# A minibinder against the arginine-bearing strand of an acyl-CoA synthetase

An arginine stands out at the centre of this site on an alphaproteobacterial acyl-CoA synthetase. It shares a strand with two lysines, a valine and an isoleucine, and helices and loops complete the surface around it.

The target sequence was: MAKLHELAKVIRSKNAGALLLTLDIMFDNEEAYRTVFDSGVLSPRKIASLYNLSDNQVEIIAFEVALAIKITIPRHTTAGSPGDSDVYGAQQHAPLLDLEITSG

The starting design, a 91-residue minibinder, was: GLEYTFEQRGEHVRLRARFRSRRGDLVTAEAVKLDAPAVPLTPGGERPYFFRLRYRVRGRDYEDHFIWRAKRIDPRELAEIVRVLVESTLN

The predicted pose of the binder on its target:
């Protein structure tokens, strides 16, 4: 059992326009990619649970050749809005940090 | 192509990069290390480093955040990660 951040080489969060957030998970070896992808843990249901969304608000695309997985979800707050958003504090990927990859 | 400068003063780390993207755009970018929660090292001695990445291309500004798992902050590797992340945005 390992946490996602222990298997991924890079995890990036990025605002995609005013309303969307993208999360990129990049691996530097095929075994780590296969472990995460084949576990099924990065699913719309799991991501929706982590971010308090509905399953249909989550898009997940795997780029097997690039050993990368991209997740696109709505933001909880509109980009550019005044207020206290984790987006501006470098914490947009925080729900992913402790995600455990179970053998499945 | 990839030009960069690297500064480290204690825990303060900053990398600035300039390069031309695969599509020919001039990119200027800056990665600044952020404070991070304590996280155990991997068995290989790697730890997560947290960065804020800001870059400008075609007159637009971008701000990303990323975690990079590594044994140490090697400036060349960091610069390449920055280029990869920017290219991912542009493609």
């Amino acid at each position: 059992m390992a946490k996602l951040h222990e298997l991924a080489k890079v995890i990036r969060s990025k605002n995609a326009g005013a309303l969307l957030l993208t999360l990129d998970i990049m691996f530097d070896n095929e075994e780590a990619y296969r472990t995460v992808f084949d576990s099924g843990v990065l699913s719309p249901r799991k991501i929706a649970s982590l971010y308090n969304l509905s399953d249909n608000q989550v898009e997940i695309i795997a780029f097997e050749v690039a050993l990368a997985i991209k997740i696109t979800i709505p933001r909880h707050t509109t980009a550019g809005s005044p207020g206290d958003s984790d987006v501006y504090g470098a914490q947009q990927h925080a729900p992913l940090l402790d995600l455990e990859i179970t053998s499945g | 192509g990839l030009e960069y400068t690297f500064e480290q003063r204690g825990e303060h780390v900053r990398l600035r990069a300039r390069f031309r993207s695969r599509r020919g755009d001039l990119v200027t970018a800056e990665a600044v290390k952020l404070d991070a929660p304590a996280v155990p090292l991997t068995p290989g001695g790697e730890r997560p480093y947290f960065f804020r990445l800001r870059y400008r291309v075609r007159g637009r500004d971008y701000e990303d955040h990323f975690i990079w798992r590594a044994k140490r902050i090697d400036p060349r590797e960091l610069a390449e990660i920055v280029r990869v992340l920017v290219e991912s945005t542009l493609n």

In the starting complex, the binder's fifth strand paired with the target's strand through backbone hydrogen bonds to Lys9, Ile11 and Ser13, while the binder's helix met target Arg12. Each round altered the current lead, meaning the best design so far, and only improvements were carried forward. All structures and effects on binding were computed, and none was measured.

## The paired strand and a nearby loop

Round 1 changed phenylalanine 66 to tyrosine in the binder's fifth strand, where the ring had rested against target Val10 and Arg12. The model suggested that this left affinity far lower than before. The binder could no longer be placed reliably, perhaps because the ring's surroundings could not accommodate an added hydroxyl.

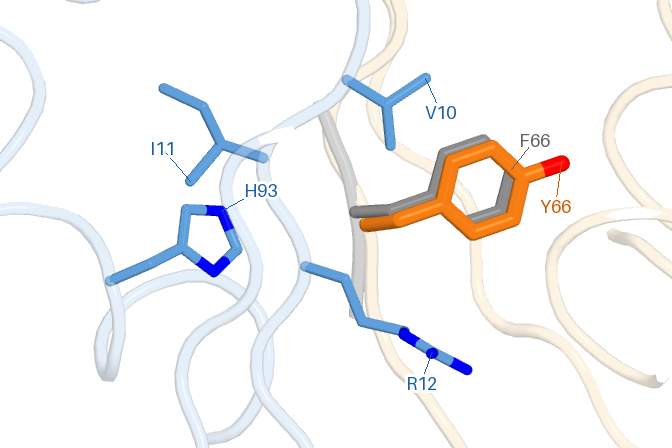
Phenylalanine 66 (gray) to tyrosine (orange), with target Val10, Ile11, Arg12 and His93 (blue). Each close-up shows one of several predicted models, with close polar atoms joined by dashes; a bond that most other predictions lack is treated as absent in the text.

Round 2 changed isoleucine 67 to tyrosine at the next strand position, which had touched target Ile11, His93 and Leu97. In predicted binding, the advantage went to the variant, which became the current lead. Tyr67 kept Ile11 and Leu97 and reached target His5, packing against it and forming hydrogen bonds that included one to its backbone. Binder Arg69 also gained a bond to that backbone. A long ring with a polar tip probably suited a hydrophobic patch with a polar rim.

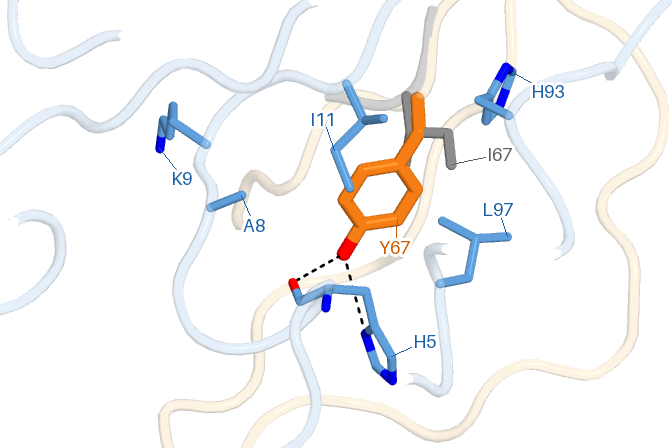
Isoleucine 67 to tyrosine, with target His5, Ile11, His93 and Leu97.

Round 3 changed alanine 36 to leucine, at a loop position with no lasting target contact. Introduced into the current lead, it produced a predicted gain in binding and was retained. Leu36 lay against target Tyr88 and Gln91, apparently covering surface that a methyl group could not reach.

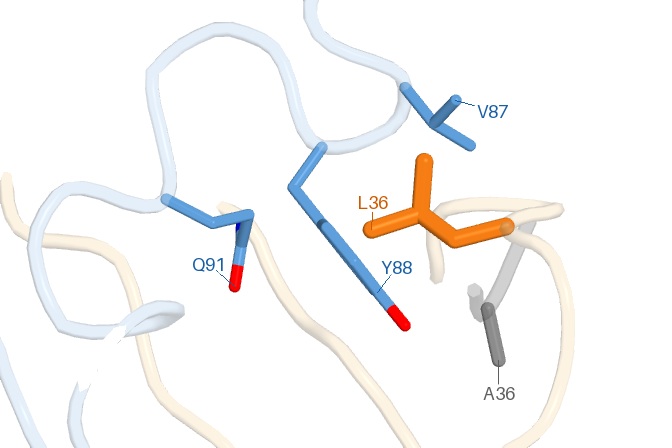
Alanine 36 to leucine, with target Val87, Tyr88 and Gln91.

Round 4 changed tyrosine 67 to valine, replacing the ring that spanned target His5, Ile11 and Leu97. The model put affinity much lower than before. Valine preserved the backbone pairing and packing with Ile11 but lost the other two partners, suggesting that reach mattered more than valine's preference for strands.

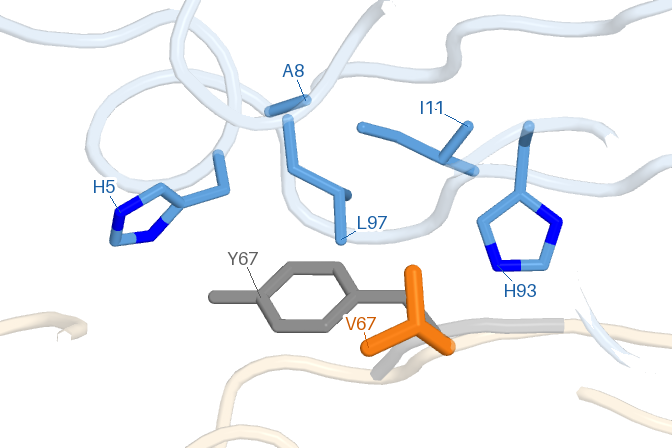
Tyrosine 67 to valine, with target His5, Ile11 and Leu97.

Round 5 changed phenylalanine 66 to aspartate, again over target Val10 and Arg12. The computed comparison strongly favored the current lead, and no dependable binding arrangement emerged. Any attraction to Arg12 was presumably outweighed by losing the ring and placing a charge beside valine.

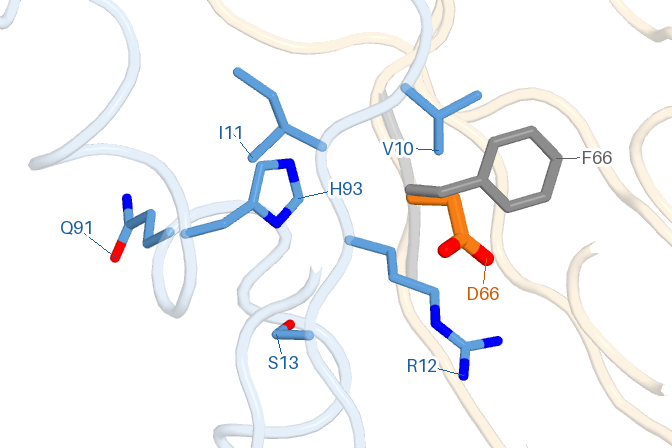
Phenylalanine 66 to aspartate, with target Val10, Ile11, Arg12 and Ser13.

## Around the two lysines

Round 6 changed tyrosine 55 to proline in the fourth strand, where it had only grazed target Arg12 and Lys14. This produced a large loss in predicted binding, and the binder's placement became uncertain. Proline lacks the amide hydrogen used in strand pairing, so damage to the binder's own sheet was a likely cause.

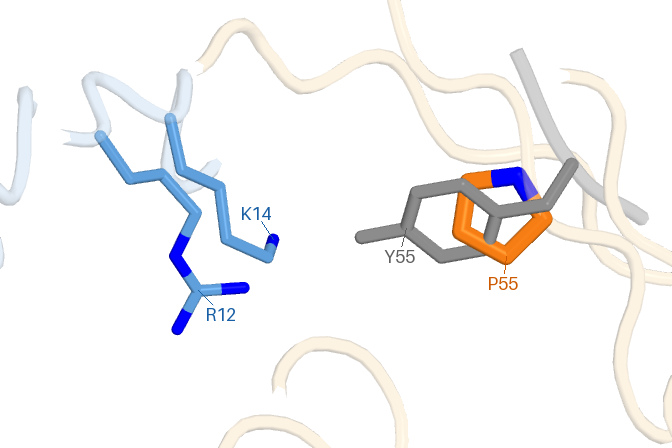
Tyrosine 55 to proline, with target Arg12 and Lys14.

Round 7 changed glutamate 77 to aspartate, at a helix position in marginal contact with target Lys9. The model left affinity about where it was, and the change was not kept. The shorter acid had no regular partner, but there had seemingly been little to lose.

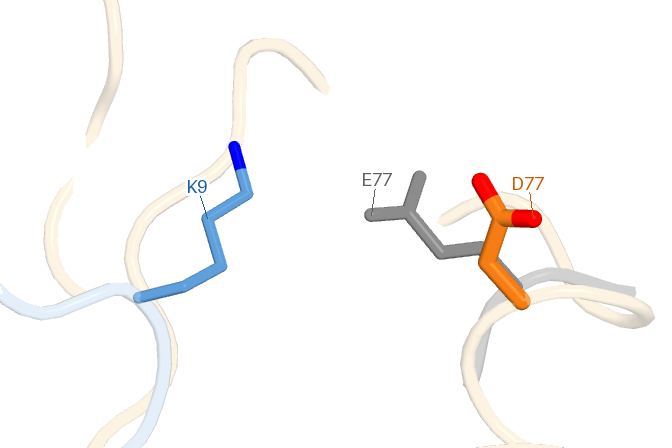
Glutamate 77 to aspartate, with target Lys9.

Round 8 changed arginine 69 to glutamate. This fifth-strand residue had hydrogen-bonded to the backbone of target His5, Leu7 and Ala8, while lying near the like charge of Lys9. The current lead held a wide advantage in predicted binding. The binder shifted, leaving Glu69 without a stable contact. Arginine's ability to donate hydrogen bonds to backbone carbonyls probably counted for more than complementing Lys9.

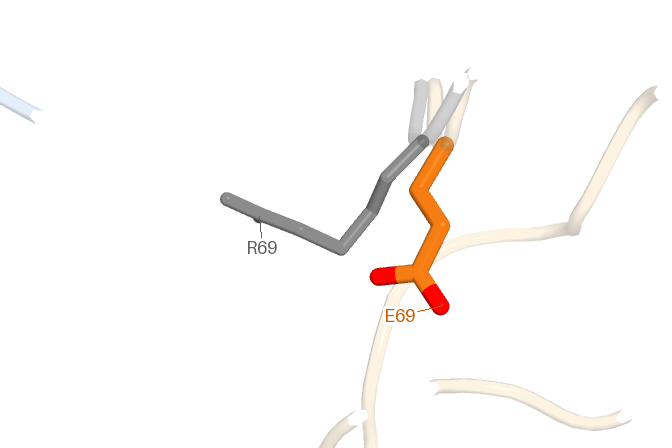
Arginine 69 to glutamate, with the old binder laid onto the new pose and no target residue near enough to draw.

## The flanks of the paired strand

Round 9 changed phenylalanine 50 to arginine in the fourth strand, where the ring had met target Tyr88, Gln91 and Leu97. The change brought a steep loss in modelled binding. Arg50 merely brushed target Ala90 and Gln91, and binder Tyr67 and Arg69 lost their bonds to the target's His5 backbone. A flexible, charged side chain appeared ill suited to this largely hydrophobic patch.

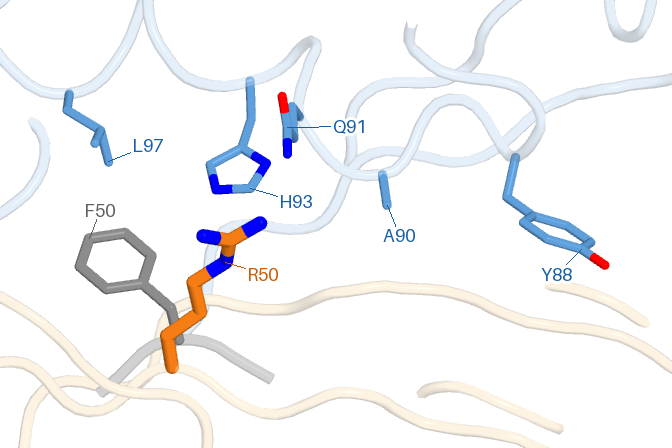
Phenylalanine 50 to arginine, with target Tyr88, Ala90, Gln91 and Leu97.

Round 10 combined glutamate 3 to arginine, in the first strand and free of steady target contact, with glutamate 46 to methionine, at a loop position salt-bridged to target Lys9. The model suggested higher affinity, and both changes entered the current lead. Neither new residue held a target contact, but binder Glu77 took over the bridge to Lys9 and binder Pro40 settled against target His5. Binder Arg69 gained a bond to the target's Glu6 backbone, while losing one bond to Lys9 and its closeness to that charge. The benefit may have been indirect, and could not be assigned to either change alone.

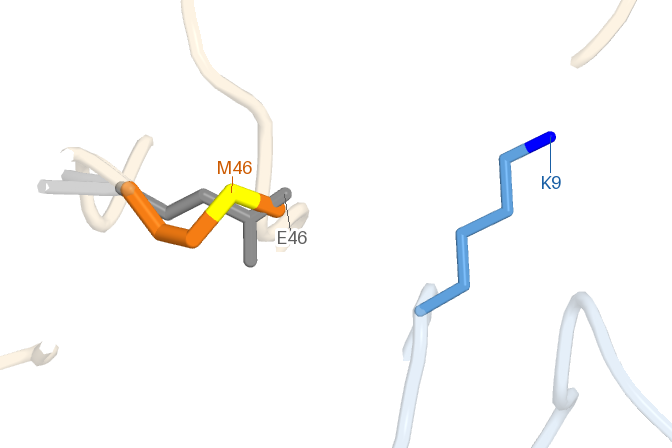
Glutamate 46 to methionine, with target Lys9.

Round 11 changed glutamate 63 to glutamine, at a fifth-strand position that had skimmed target Lys14. Predicted binding was roughly tied, so the current lead stood. Gln63 touched target Lys14, Asp86 and Val87 only lightly, consistent with a peripheral role.

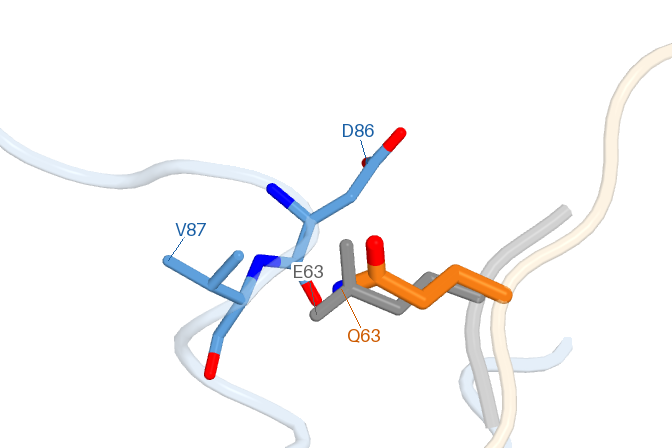
Glutamate 63 to glutamine, with target Asp86 and Val87.

Round 12 combined phenylalanine 50 to histidine with glutamate 77 to methionine. The ring had covered target Tyr88 and Leu97, and the acid had bridged to Lys9. Together the changes produced a large predicted loss in binding. Both new residues made only glancing contacts, so weaker packing, the missing salt bridge or both could have been responsible.

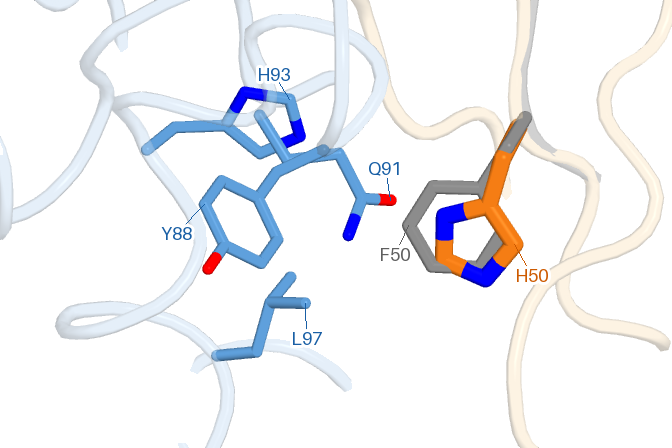
Phenylalanine 50 to histidine, with target Tyr88, Gln91, His93 and Leu97.

## The central arginine and the surrounding surface

Round 13 changed aspartate 64 to asparagine in the fifth strand, where it had lain against target Arg12 and Lys14 and formed a salt bridge with the former. Modelled affinity fell far below that of the current lead. Asn64 kept the packing and hydrogen-bonded to Arg12, although binder Thr89 lost its own bond to that arginine. Because the two side chains are so similar in shape, the result pointed to the negative charge.

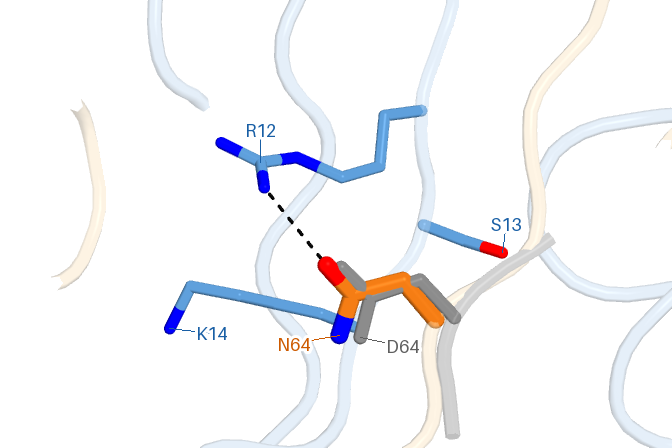
Aspartate 64 to asparagine, with target Arg12, Ser13 and Lys14.

Round 14 changed phenylalanine 50 to leucine, opposite target Tyr88 and Leu97. The predicted advantage lay heavily with the current lead. Leu50 lost both partners and scarcely reached target His93. Taken with the arginine and histidine variants, this suggested a need for a large, nonpolar ring.

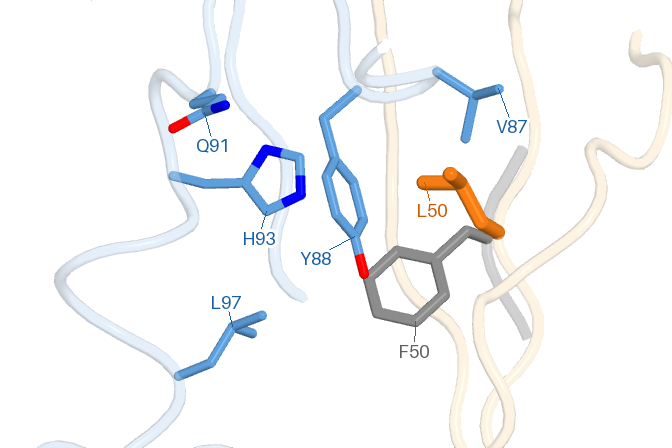
Phenylalanine 50 to leucine, with target Tyr88, His93 and Leu97.

Round 15 combined glutamate 63 to methionine, at the fringe of target Lys14, with phenylalanine 66 to leucine, over Val10 and Arg12. The pair caused a severe loss in computed binding. Met63 remained peripheral, while Leu66 lost Val10 and only grazed target Ile11, Arg12 and His93. Earlier rounds made the missing ring a plausible cause, but the two changes were not separated.

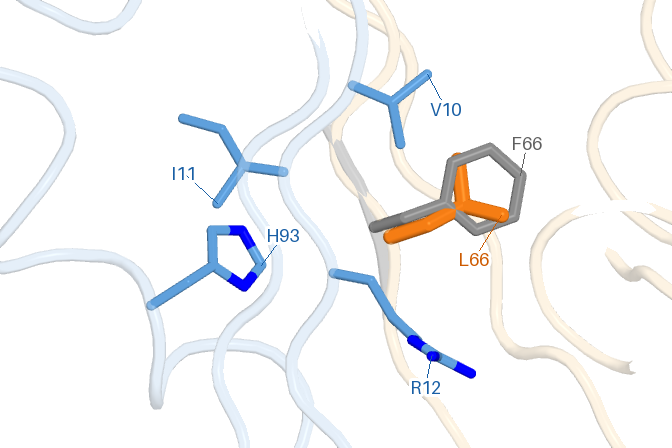
Phenylalanine 66 to leucine, with target Val10, Ile11, Arg12 and His93.

Round 16 changed serine 88 to glutamate, at a helix position hydrogen-bonded to target Arg12. The model suggested essentially unchanged affinity, and serine stayed. Glu88 exchanged that bond for a salt bridge with target Lys70 but approached the like charge of Asp24, so gains and costs may have cancelled.

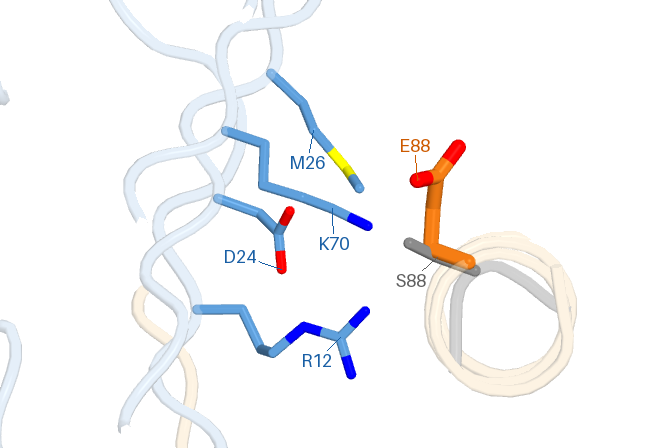
Serine 88 to glutamate, with target Arg12, Asp24, Met26 and Lys70.

Round 17 changed leucine 41 to phenylalanine, in a loop that had lightly touched target His5 and Glu6. It made no appreciable difference to predicted binding and was not adopted. The ring's contacts were equally faint, so its bulk probably added little packing.

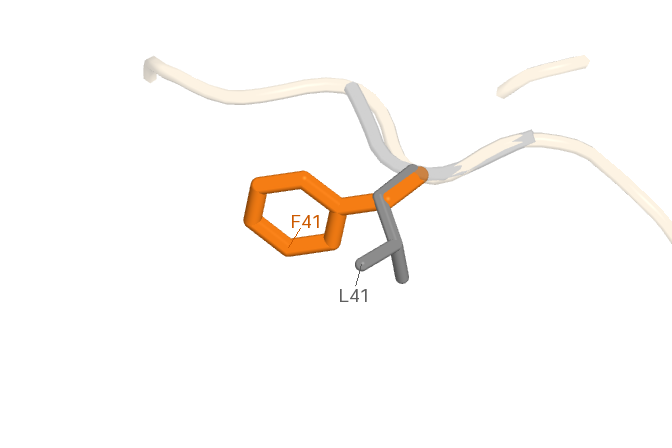
Leucine 41 to phenylalanine, with no target residue near enough to draw.

## The interface as a whole

The best design was that of round 10, carrying glutamate 3 to arginine, alanine 36 to leucine, glutamate 46 to methionine and isoleucine 67 to tyrosine. It was predicted to bind far better than the start, with a confidently modelled interface.

Its sequence was: GLRYTFEQRGEHVRLRARFRSRRGDLVTAEAVKLDLPAVPLTPGGMRPYFFRLRYRVRGRDYEDHFYWRAKRIDPRELAEIVRVLVESTLN

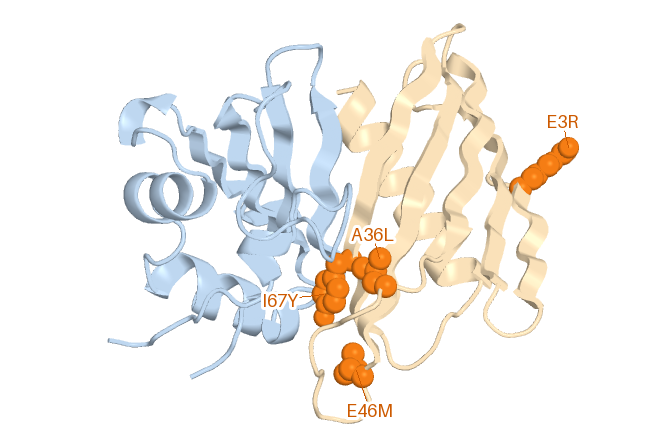
The final complex, with the target in pale blue, the binder in pale orange and side chains that differ from the start as orange spheres.

The predictions favored a binder strand paired with the target's and carrying four particular side chains. Asp64 supplied a negative charge for target Arg12, and Phe66 an unsubstituted ring over Val10 and Arg12. Tyr67 stretched a polar-tipped ring from target Ile11 and Leu97 to His5, while Arg69 bonded to the target backbone from His5 to Ala8. Beside that strand, they favored an aromatic Phe50 against target Tyr88 and Leu97, and a hydrophobic Leu36 reaching Tyr88. The binder's helix added Glu77 opposite target Lys9, although the value of that bridge was never isolated.

The single changes at binder positions 41, 63, 77 and 88 were tolerated without predicted gain. The predictions argued against neutralizing Asp64, reversing the charge of Arg69, shortening Tyr67, replacing Phe50 or Phe66, and placing proline in the supporting strand at position 55.